A methionine lies among the charged and polar side chains on one helical face of tubulin-specific chaperone A from seed plants. That face is the target, and the binder is a nanobody.

Target sequence: MEGIMATIRNLKIKTSTCKRIIKEFHSYEKEVEREAAKTADMKEKGADPYDLKQQENVLAESRMMIPDCRKRLEASLADLKGTLAELEESNQKEGPEIEDARSTTAEVDNFFQTTEG

Starting binder sequence: DVQLVESGGGLVQPGGSLRLSCAASGRTDSTSTMGWFRQAPGKEREFIGAIRWRLGYTYYALSEKGRFTISRDNSKNTLYLQMNSLRPEDTAVYYCAAGLGRFRSAEEADYWGQGTLVTVSS

Modelled complex:
């Protein structure tokens, strides 16, 4: 009982982690949009070359956060699936935490399918 | 659930240097950016600069060139602001901030410290 409850607690944490990483991904997408617009505006207005170089590096770093976030989500999903399988192997197949984990797994799987290019 | 505590403020003479620290605790794994703002009496909070925690890239307000340097110590979850060649105009309350994403304005930051006063006067 104690080990199962600890595993359910871990499942809840891992489910939340996946949900957070999806939110982070979308936040980074919005960041890339903002930084790209700022970079374009600075170029149009003839910004100081040193300032423009700093902004271009900021934009490049923001773009790198997208694949970084995606790798983190892949790892987190695998961890979530493993914990869920552990509970199912222990005949723990129902409950709000397990349903949330399954729903989140489906959401992340859909996320990867809709964001593959 | 992120707590930020600034330290290192005080009285310094013009031309002097000062290093501010900001210790972060709590759920810091959810924040991607930490940075510094300041607020002089009667003015709005002004962005100074920030660091992207995962990759360590720093960026600064366009008006801040060369005098201020932001750094971090990952092992201590601590952000630093090194201020050199201080002038009376740098007198302000300095705030540590953290955010889920990149920020350049107070409205974009998610968490705030209580601030530390820096006074530059002879």
């Amino acid at each position: 009982m104690e080990g199962i409850m600890a595993t359910i607690r871990n499942l809840k944490i891992k489910t939340s982690t996946c949900k957070r990483i999806i939110k982070e991904f979308h936040s980074y997408e919005k960041e890339v949009e903002r930084e790209a617009a700022k970079t374009a505006d600075m170029k149009e207005k003839g910004a100081d070359p040193y300032d423009l170089k700093q902004q271009e590096n900021v934009l490049a770093e923001s773009r790198m956060m997208i694949p970084d976030c995606r790798k983190r989500l892949e790892a987190s999903l695998a961890d979530l699936k493993g914990t869920l399988a552990e509970l199912e192997e222990s005949n723990q197949k129902e409950g709000p935490e397990i349903e949330d984990a399954r729903s989140t797994t489906a959401e992340v799987d859909n996320f990867f399918q809709t964001t593959e290019g | 659930d992120v707590q930020l505590v600034e330290s290192g403020g005080g009285l310094v003479q013009p031309g002097g240097s000062l290093r501010l620290s900001c210790a972060a605790s709590g759920r810091t794994d959810s924040t991607s950016t930490m940075g510094w703002f300041r607020q002089a009496p009667g003015k709005e909070r002004e962005f100074i600069g920030a660091i992207r925690w995962r990759l360590g890239y720093t960026y600064y307000a366009l008006s801040e060139k060369g005098r201020f340097t932001i750094s971090r110590d990952n092992s201590k979850n601590t952000l630093y602001l090194q201020m050199n060649s201080l002038r009376p105009e740098d007198t302000a309350v300095y705030y540590c901030a953290a955010g889920l994403g990149r920020f350049r304005s107070a409205e974009e930051a998610d968490y705030w410290g209580q601030g530390t006063l820096v006074t530059v006067s002879s």

Every structure and outcome described here comes from computation, with nothing measured. Numbering is sequential along each chain and follows no antibody scheme. Each design is made from, and compared with, the incumbent, the best design so far.

The first design pairs S30G in CDR1 with R52Y in CDR2. If both are introduced, binding is predicted to weaken. In the starting binder, S30 rests against target R20, while R52 forms salt bridges with target E31 and E61. The variant cannot be placed reliably, and this pair alone does not show which mutation is responsible.

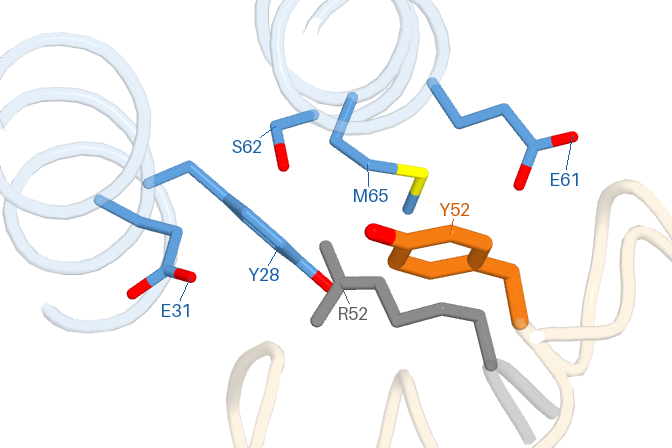
R52Y is shown with the old side chain in gray, the new one in orange, and target Y28, E31, E61, S62 and M65 in blue. Each close-up shows one of several predicted models, with close polar atoms joined by dashes; the text follows the consensus of the predictions, so the two can differ.

Were the binder to take on R52Y alone, the expected result would again be a loss of binding. Tyrosine has no positive charge to offer the two target glutamates. Its placement is uncertain, but the loss of those salt bridges is a reasonable explanation.

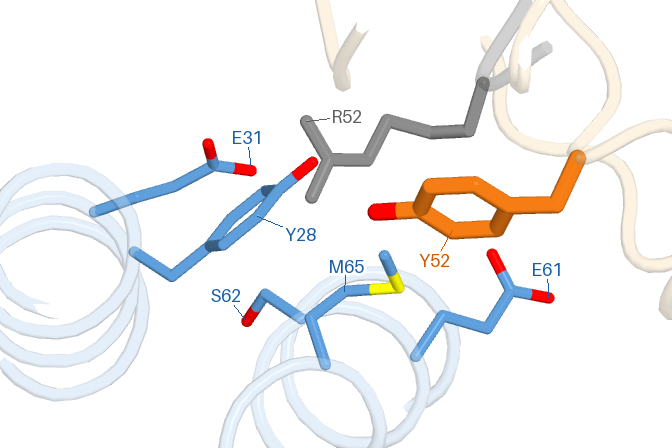
R52Y is shown near target Y28, E31, E61, S62 and M65.

If R54A were made in CDR2, modelled binding would be compromised. Binder R54 pairs with target D68 and lies against target R72, despite their like charges. No dependable pose emerges for the variant, though a methyl group could supply neither the charge nor the reach.

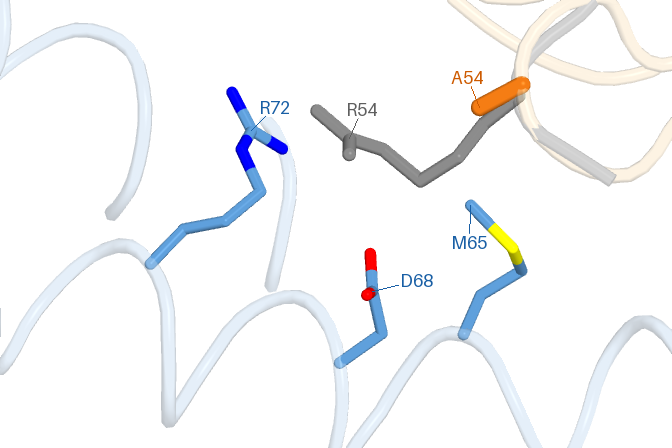
R54A is laid onto the earlier pose beside target M65, D68 and R72.

When R54T is introduced instead, predicted binding also declines, and the arrangement is again unresolved. Threonine can form hydrogen bonds but is short and neutral, so polarity alone appears insufficient opposite target D68.

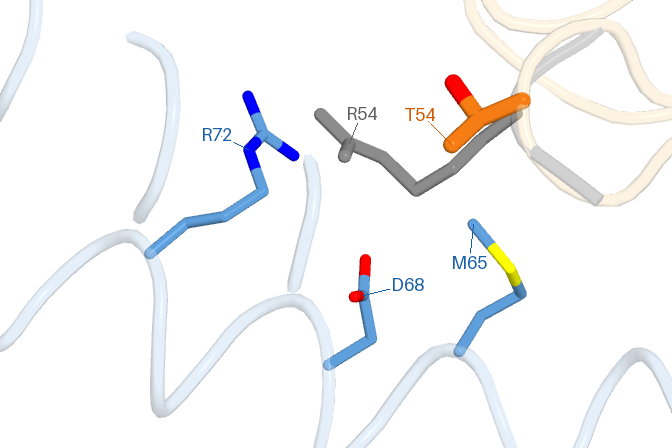
R54T is overlaid on the earlier pose with target M65, D68 and R72.

Carrying Y57T in CDR2 and E108Q in CDR3, the binder forms a computed interaction weaker than the incumbent's. Its Y57 lies across target N57, V58 and E61 and hydrogen-bonds to the backbone of target Q54, whereas its E108 only grazes target R34. Losing the ring seems the likelier cause, but the mutations are not separated and their new contacts are unknown.

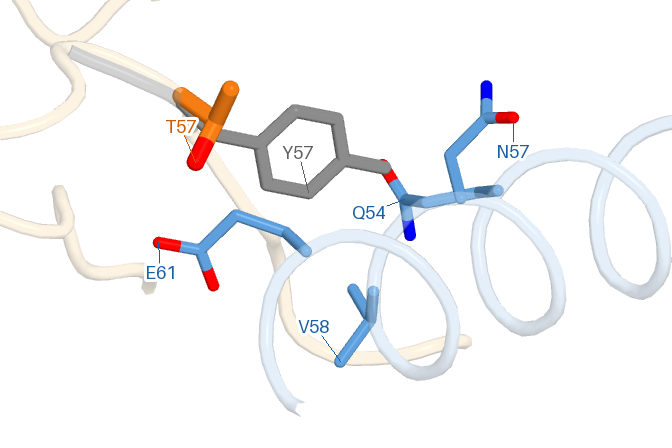
Y57T is placed on the earlier pose near target Q54, N57, V58 and E61.

The model indicates that S30R weakens the interface. A small serine beside target R20 becomes a long, positive side chain. Repulsion or crowding could account for the result, although there is no trustworthy pose to confirm either.

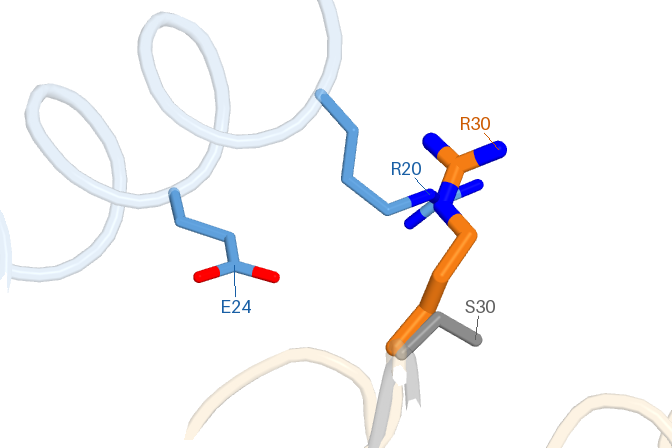
S30R is laid onto the earlier pose with target R20 and E24.

If L55K in CDR2 and G101P in CDR3 are introduced together, binding is predicted to improve. Binder L55 packs against target E61 and M65, while the lysine instead forms a salt bridge with target D68, joining binder R54. Proline, like the glycine before it, only brushes target S27 and E31, but it may stiffen the loop.

Elsewhere, the backbone of binder D29 gains a hydrogen bond to target R20, binder S32 gains one to target Y28, and binder L100 settles against target E24. Packing is lost between binder S30 and target R20, and between binder Y57 and target N57. Neither mutation can take sole credit, and both pass into the new incumbent.

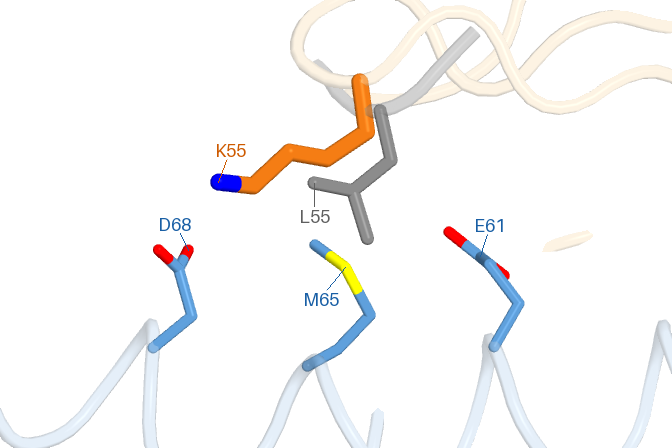
L55K is shown beside target E61, M65 and D68.

Were this incumbent to take on Y59L in CDR2, the predicted result would be a large loss of binding. Binder Y59 now makes only glancing contact with target V58, and the leucine variant has no reliable placement. The contacts do not explain so large an effect.

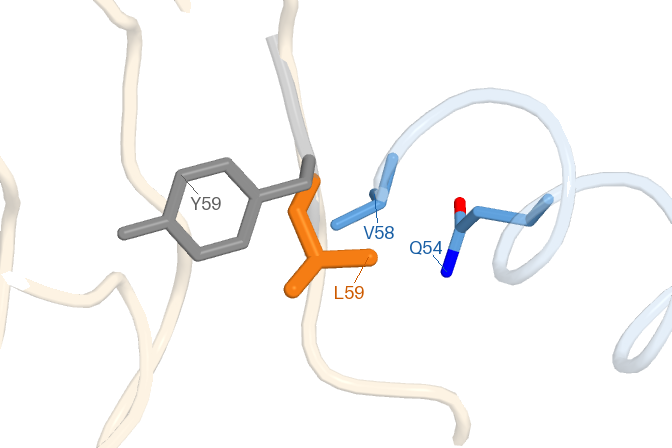
Y59L is overlaid on the earlier pose near target Q54 and V58.

If R52Y and Y57H were made together, computed binding would be severely compromised. Binder R52 bridges target E31 and E61 and leans on target M65, while binder Y57 packs against target E61. The new geometry is uncertain. R52Y is unfavorable by itself in the starting binder, so the histidine's share cannot be judged.

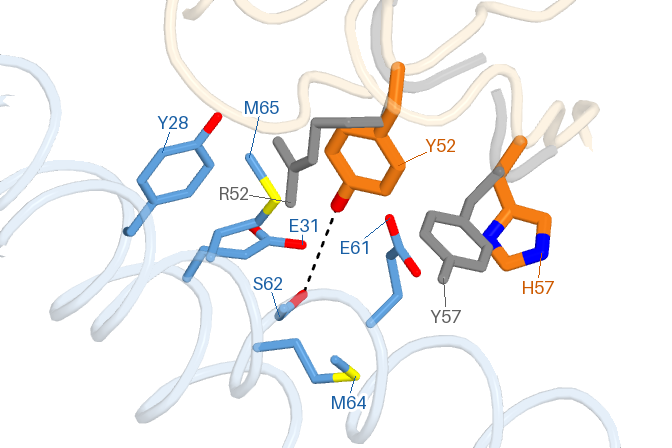
R52Y and Y57H appear with target Y28, E31, E61, S62, M64 and M65.

When R54L is introduced, predicted binding declines sharply. Leucine removes the like-charge pairing with target R72, but it cannot form the salt bridge to target D68. Although the complex is poorly defined, the result suggests that binder K55 cannot cover for the missing arginine.

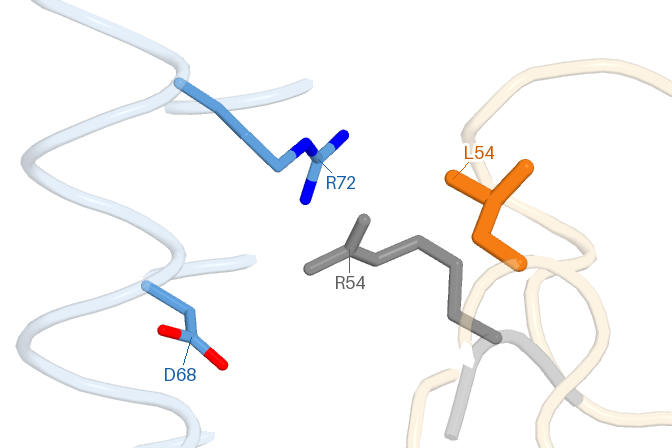
R54L is shown with target D68 and R72.

Carrying R54H and R102Q, the binder forms a modelled interaction far weaker than the incumbent's. Its R102, in CDR3, makes salt bridges with target E31 and E61, hydrogen-bonds to target S62, and packs against target E31, E35 and V58. Its backbone also bonds to target E31 and R34. Glutamine is neutral, and histidine is usually so, making it a poor replacement for binder R54 opposite target D68. No pose is convincing, and either mutation could contribute.

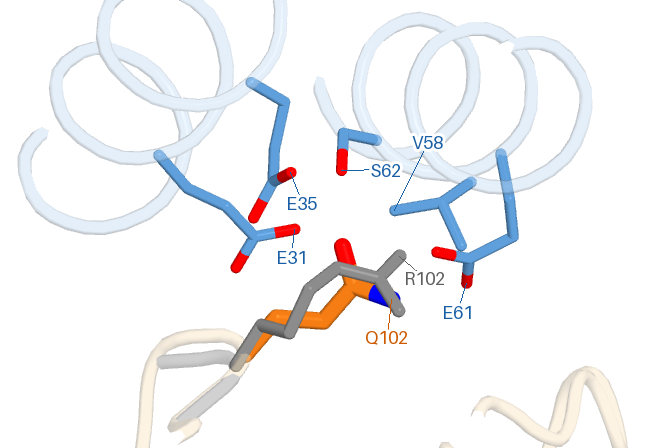
R102Q is laid onto the earlier pose among target E31, E35, V58, E61 and S62.

According to the model, R102K alone greatly weakens the interface and leaves the binder's position unsettled. Lysine keeps the positive charge, so charge is apparently not enough. The flat guanidinium group of arginine donates hydrogen bonds in several directions, which probably lets it serve target E31, E61 and S62 at once.

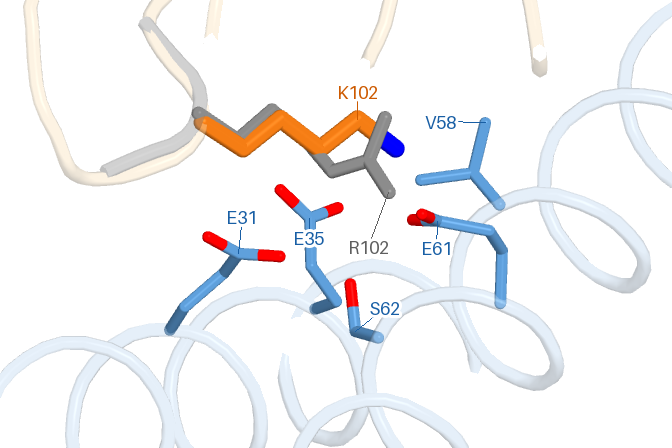
R102K is placed on the earlier pose among target E31, E35, V58, E61 and S62.

If R104Y is introduced into CDR3, binding is expected to improve. Binder R104 forms a salt bridge with target E35 and a hydrogen bond with target Q55, but it also presses against the positive target K38. Tyrosine packs along target R34 and E35 and hydrogen-bonds to that glutamate. A neutral ring plausibly suits this patch of mixed charge by keeping a polar contact without the repulsion. The hydrogen bonds from binder D29 and S32 lapse, as does the packing of binder R52 against target E61. R104Y joins the incumbent.

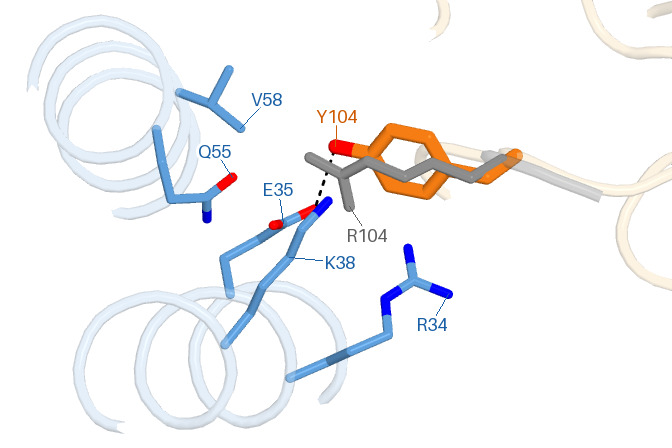
R104Y is shown near target R34, E35, K38, Q55 and V58.

Were the binder to take on R54T with the reversion K55L, the result would be a large predicted loss of binding. Both salt bridges to target D68 disappear. The threonine scarcely reaches target M65, and the leucine lies against target E61 and M64. Other contacts shift too, and binder D29 loses its salt bridge with target R20. Leaving target D68 unpaired is a likely cause, though the two mutations' shares are unknown.

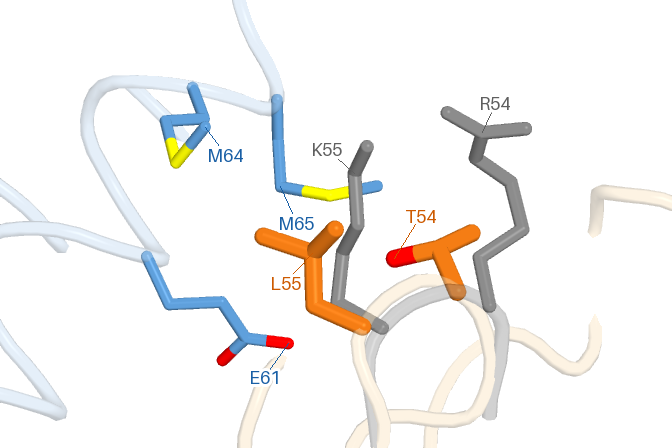
K55L and R54T appear with target E61, M64 and M65, with the old binder laid onto the new pose.

If R54W were made, modelled binding would be badly compromised. Tryptophan finds no lasting contact in place of those with target D68 and R72. Binder S32 regains its hydrogen bond to target Y28 and binder R52 its packing against target E61, without making up the difference. Small, polar, aliphatic and aromatic replacements all fall short here, which points to a need for a long, positive side chain.

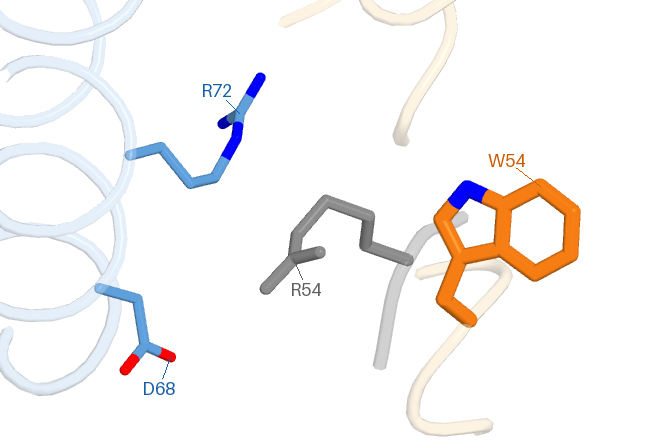
R54W is shown beside target D68 and R72.

When S30E is introduced, predicted binding holds about steady. Binder S30 has no persistent contact in this incumbent, and glutamate only skims target R20, while the backbone of binder D29 recovers its hydrogen bond to that arginine. This peripheral position seems to tolerate a negative charge better than the positive one tried earlier. The mutation is not kept.

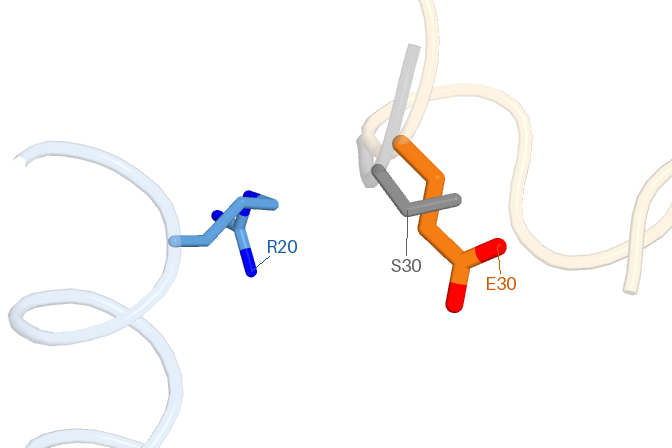
S30E is shown next to target R20.

Carrying Y57F, the binder forms a computed interaction stronger than the incumbent's. Binder Y57 at this stage packs against target V58 and E61 and hydrogen-bonds to the backbone of that valine. Phenylalanine gives up the bond, keeps the packing and extends it to target N57, and binder R52 again rests on target E61. The ring appears to be the useful part, perhaps seating better without its hydroxyl. Y57F is carried forward.

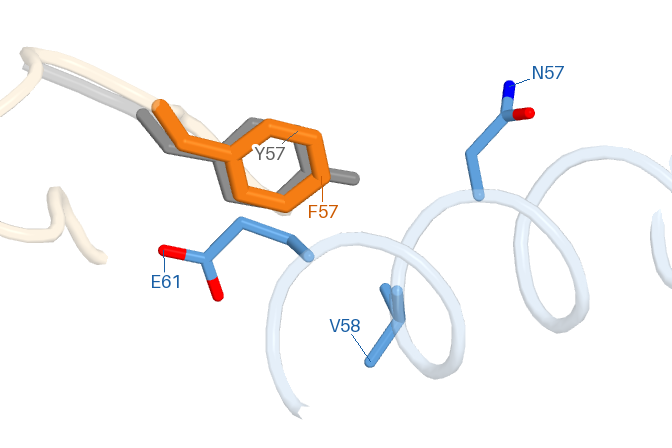
Y57F is shown against target N57, V58 and E61.

The model finds that F103W in CDR3 weakens the interface. Binder F103 has no stable contact with the target, and tryptophan makes only a faint one with target R34, while binder P101 gains packing against target S27 and Y28. These added contacts do not account for the decline.

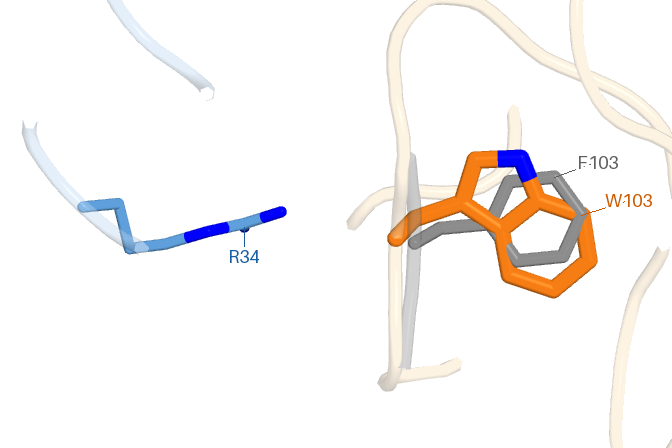
F103W is shown near target R34.

If R52S is introduced, binding is predicted to weaken greatly. Serine offers a hydrogen bond to target E61 in place of salt bridges to target E31 and E61 and packing against target M65. Some packing appears elsewhere, but binder K55 loses its bridge to target D68, and binder R102 loses its links to target E35 and the backbone of target V58. Taken with R52Y, this suggests that the arginine's charge and reach help organize the surrounding network.

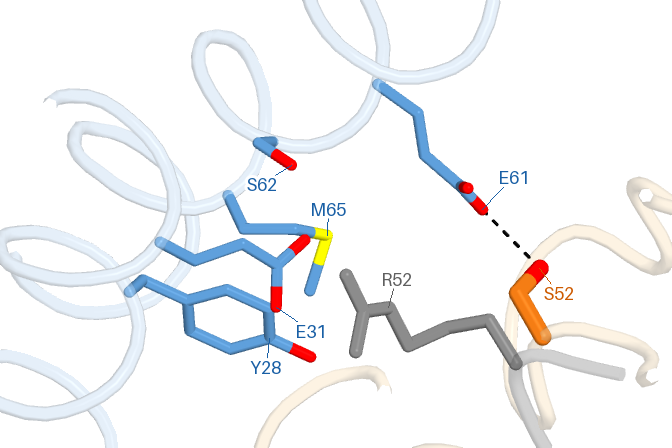
R52S is shown with target Y28, E31, E61, S62 and M65.

The best design overall carries L55K, Y57F, G101P and R104Y. It is predicted to bind far better than the starting nanobody, with moderate confidence in the modelled interface.

Final binder sequence: DVQLVESGGGLVQPGGSLRLSCAASGRTDSTSTMGWFRQAPGKEREFIGAIRWRKGFTYYALSEKGRFTISRDNSKNTLYLQMNSLRPEDTAVYYCAAGLPRFYSAEEADYWGQGTLVTVSS

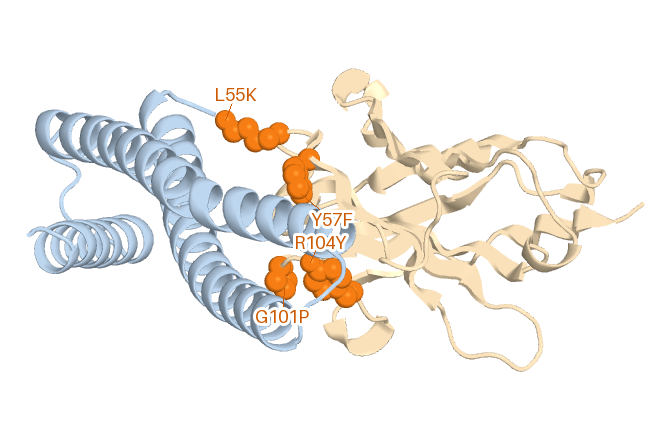
The whole final complex is shown with the target in pale blue, the binder in pale orange, and the side chains that differ from the start as orange spheres.

The predictions favor a binder that meets this target's acidic residues with long, positive side chains. Arginines at binder positions 52 and 102 engage target E31 and E61, and another at 54 engages target D68. Lysine at binder 55 also reaches that aspartate, although its benefit is seen only together with proline at 101. Around this charged core, the predictions favor aromatic rings in the binder: phenylalanine at 57 over target N57, V58 and E61, tyrosine at 104 beside target R34 and E35, and the original Y59 and F103 for reasons the contacts leave open. They disfavor replacing any of the three central arginines, even with lysine at 102, and placing an arginine at binder position 30 next to target R20.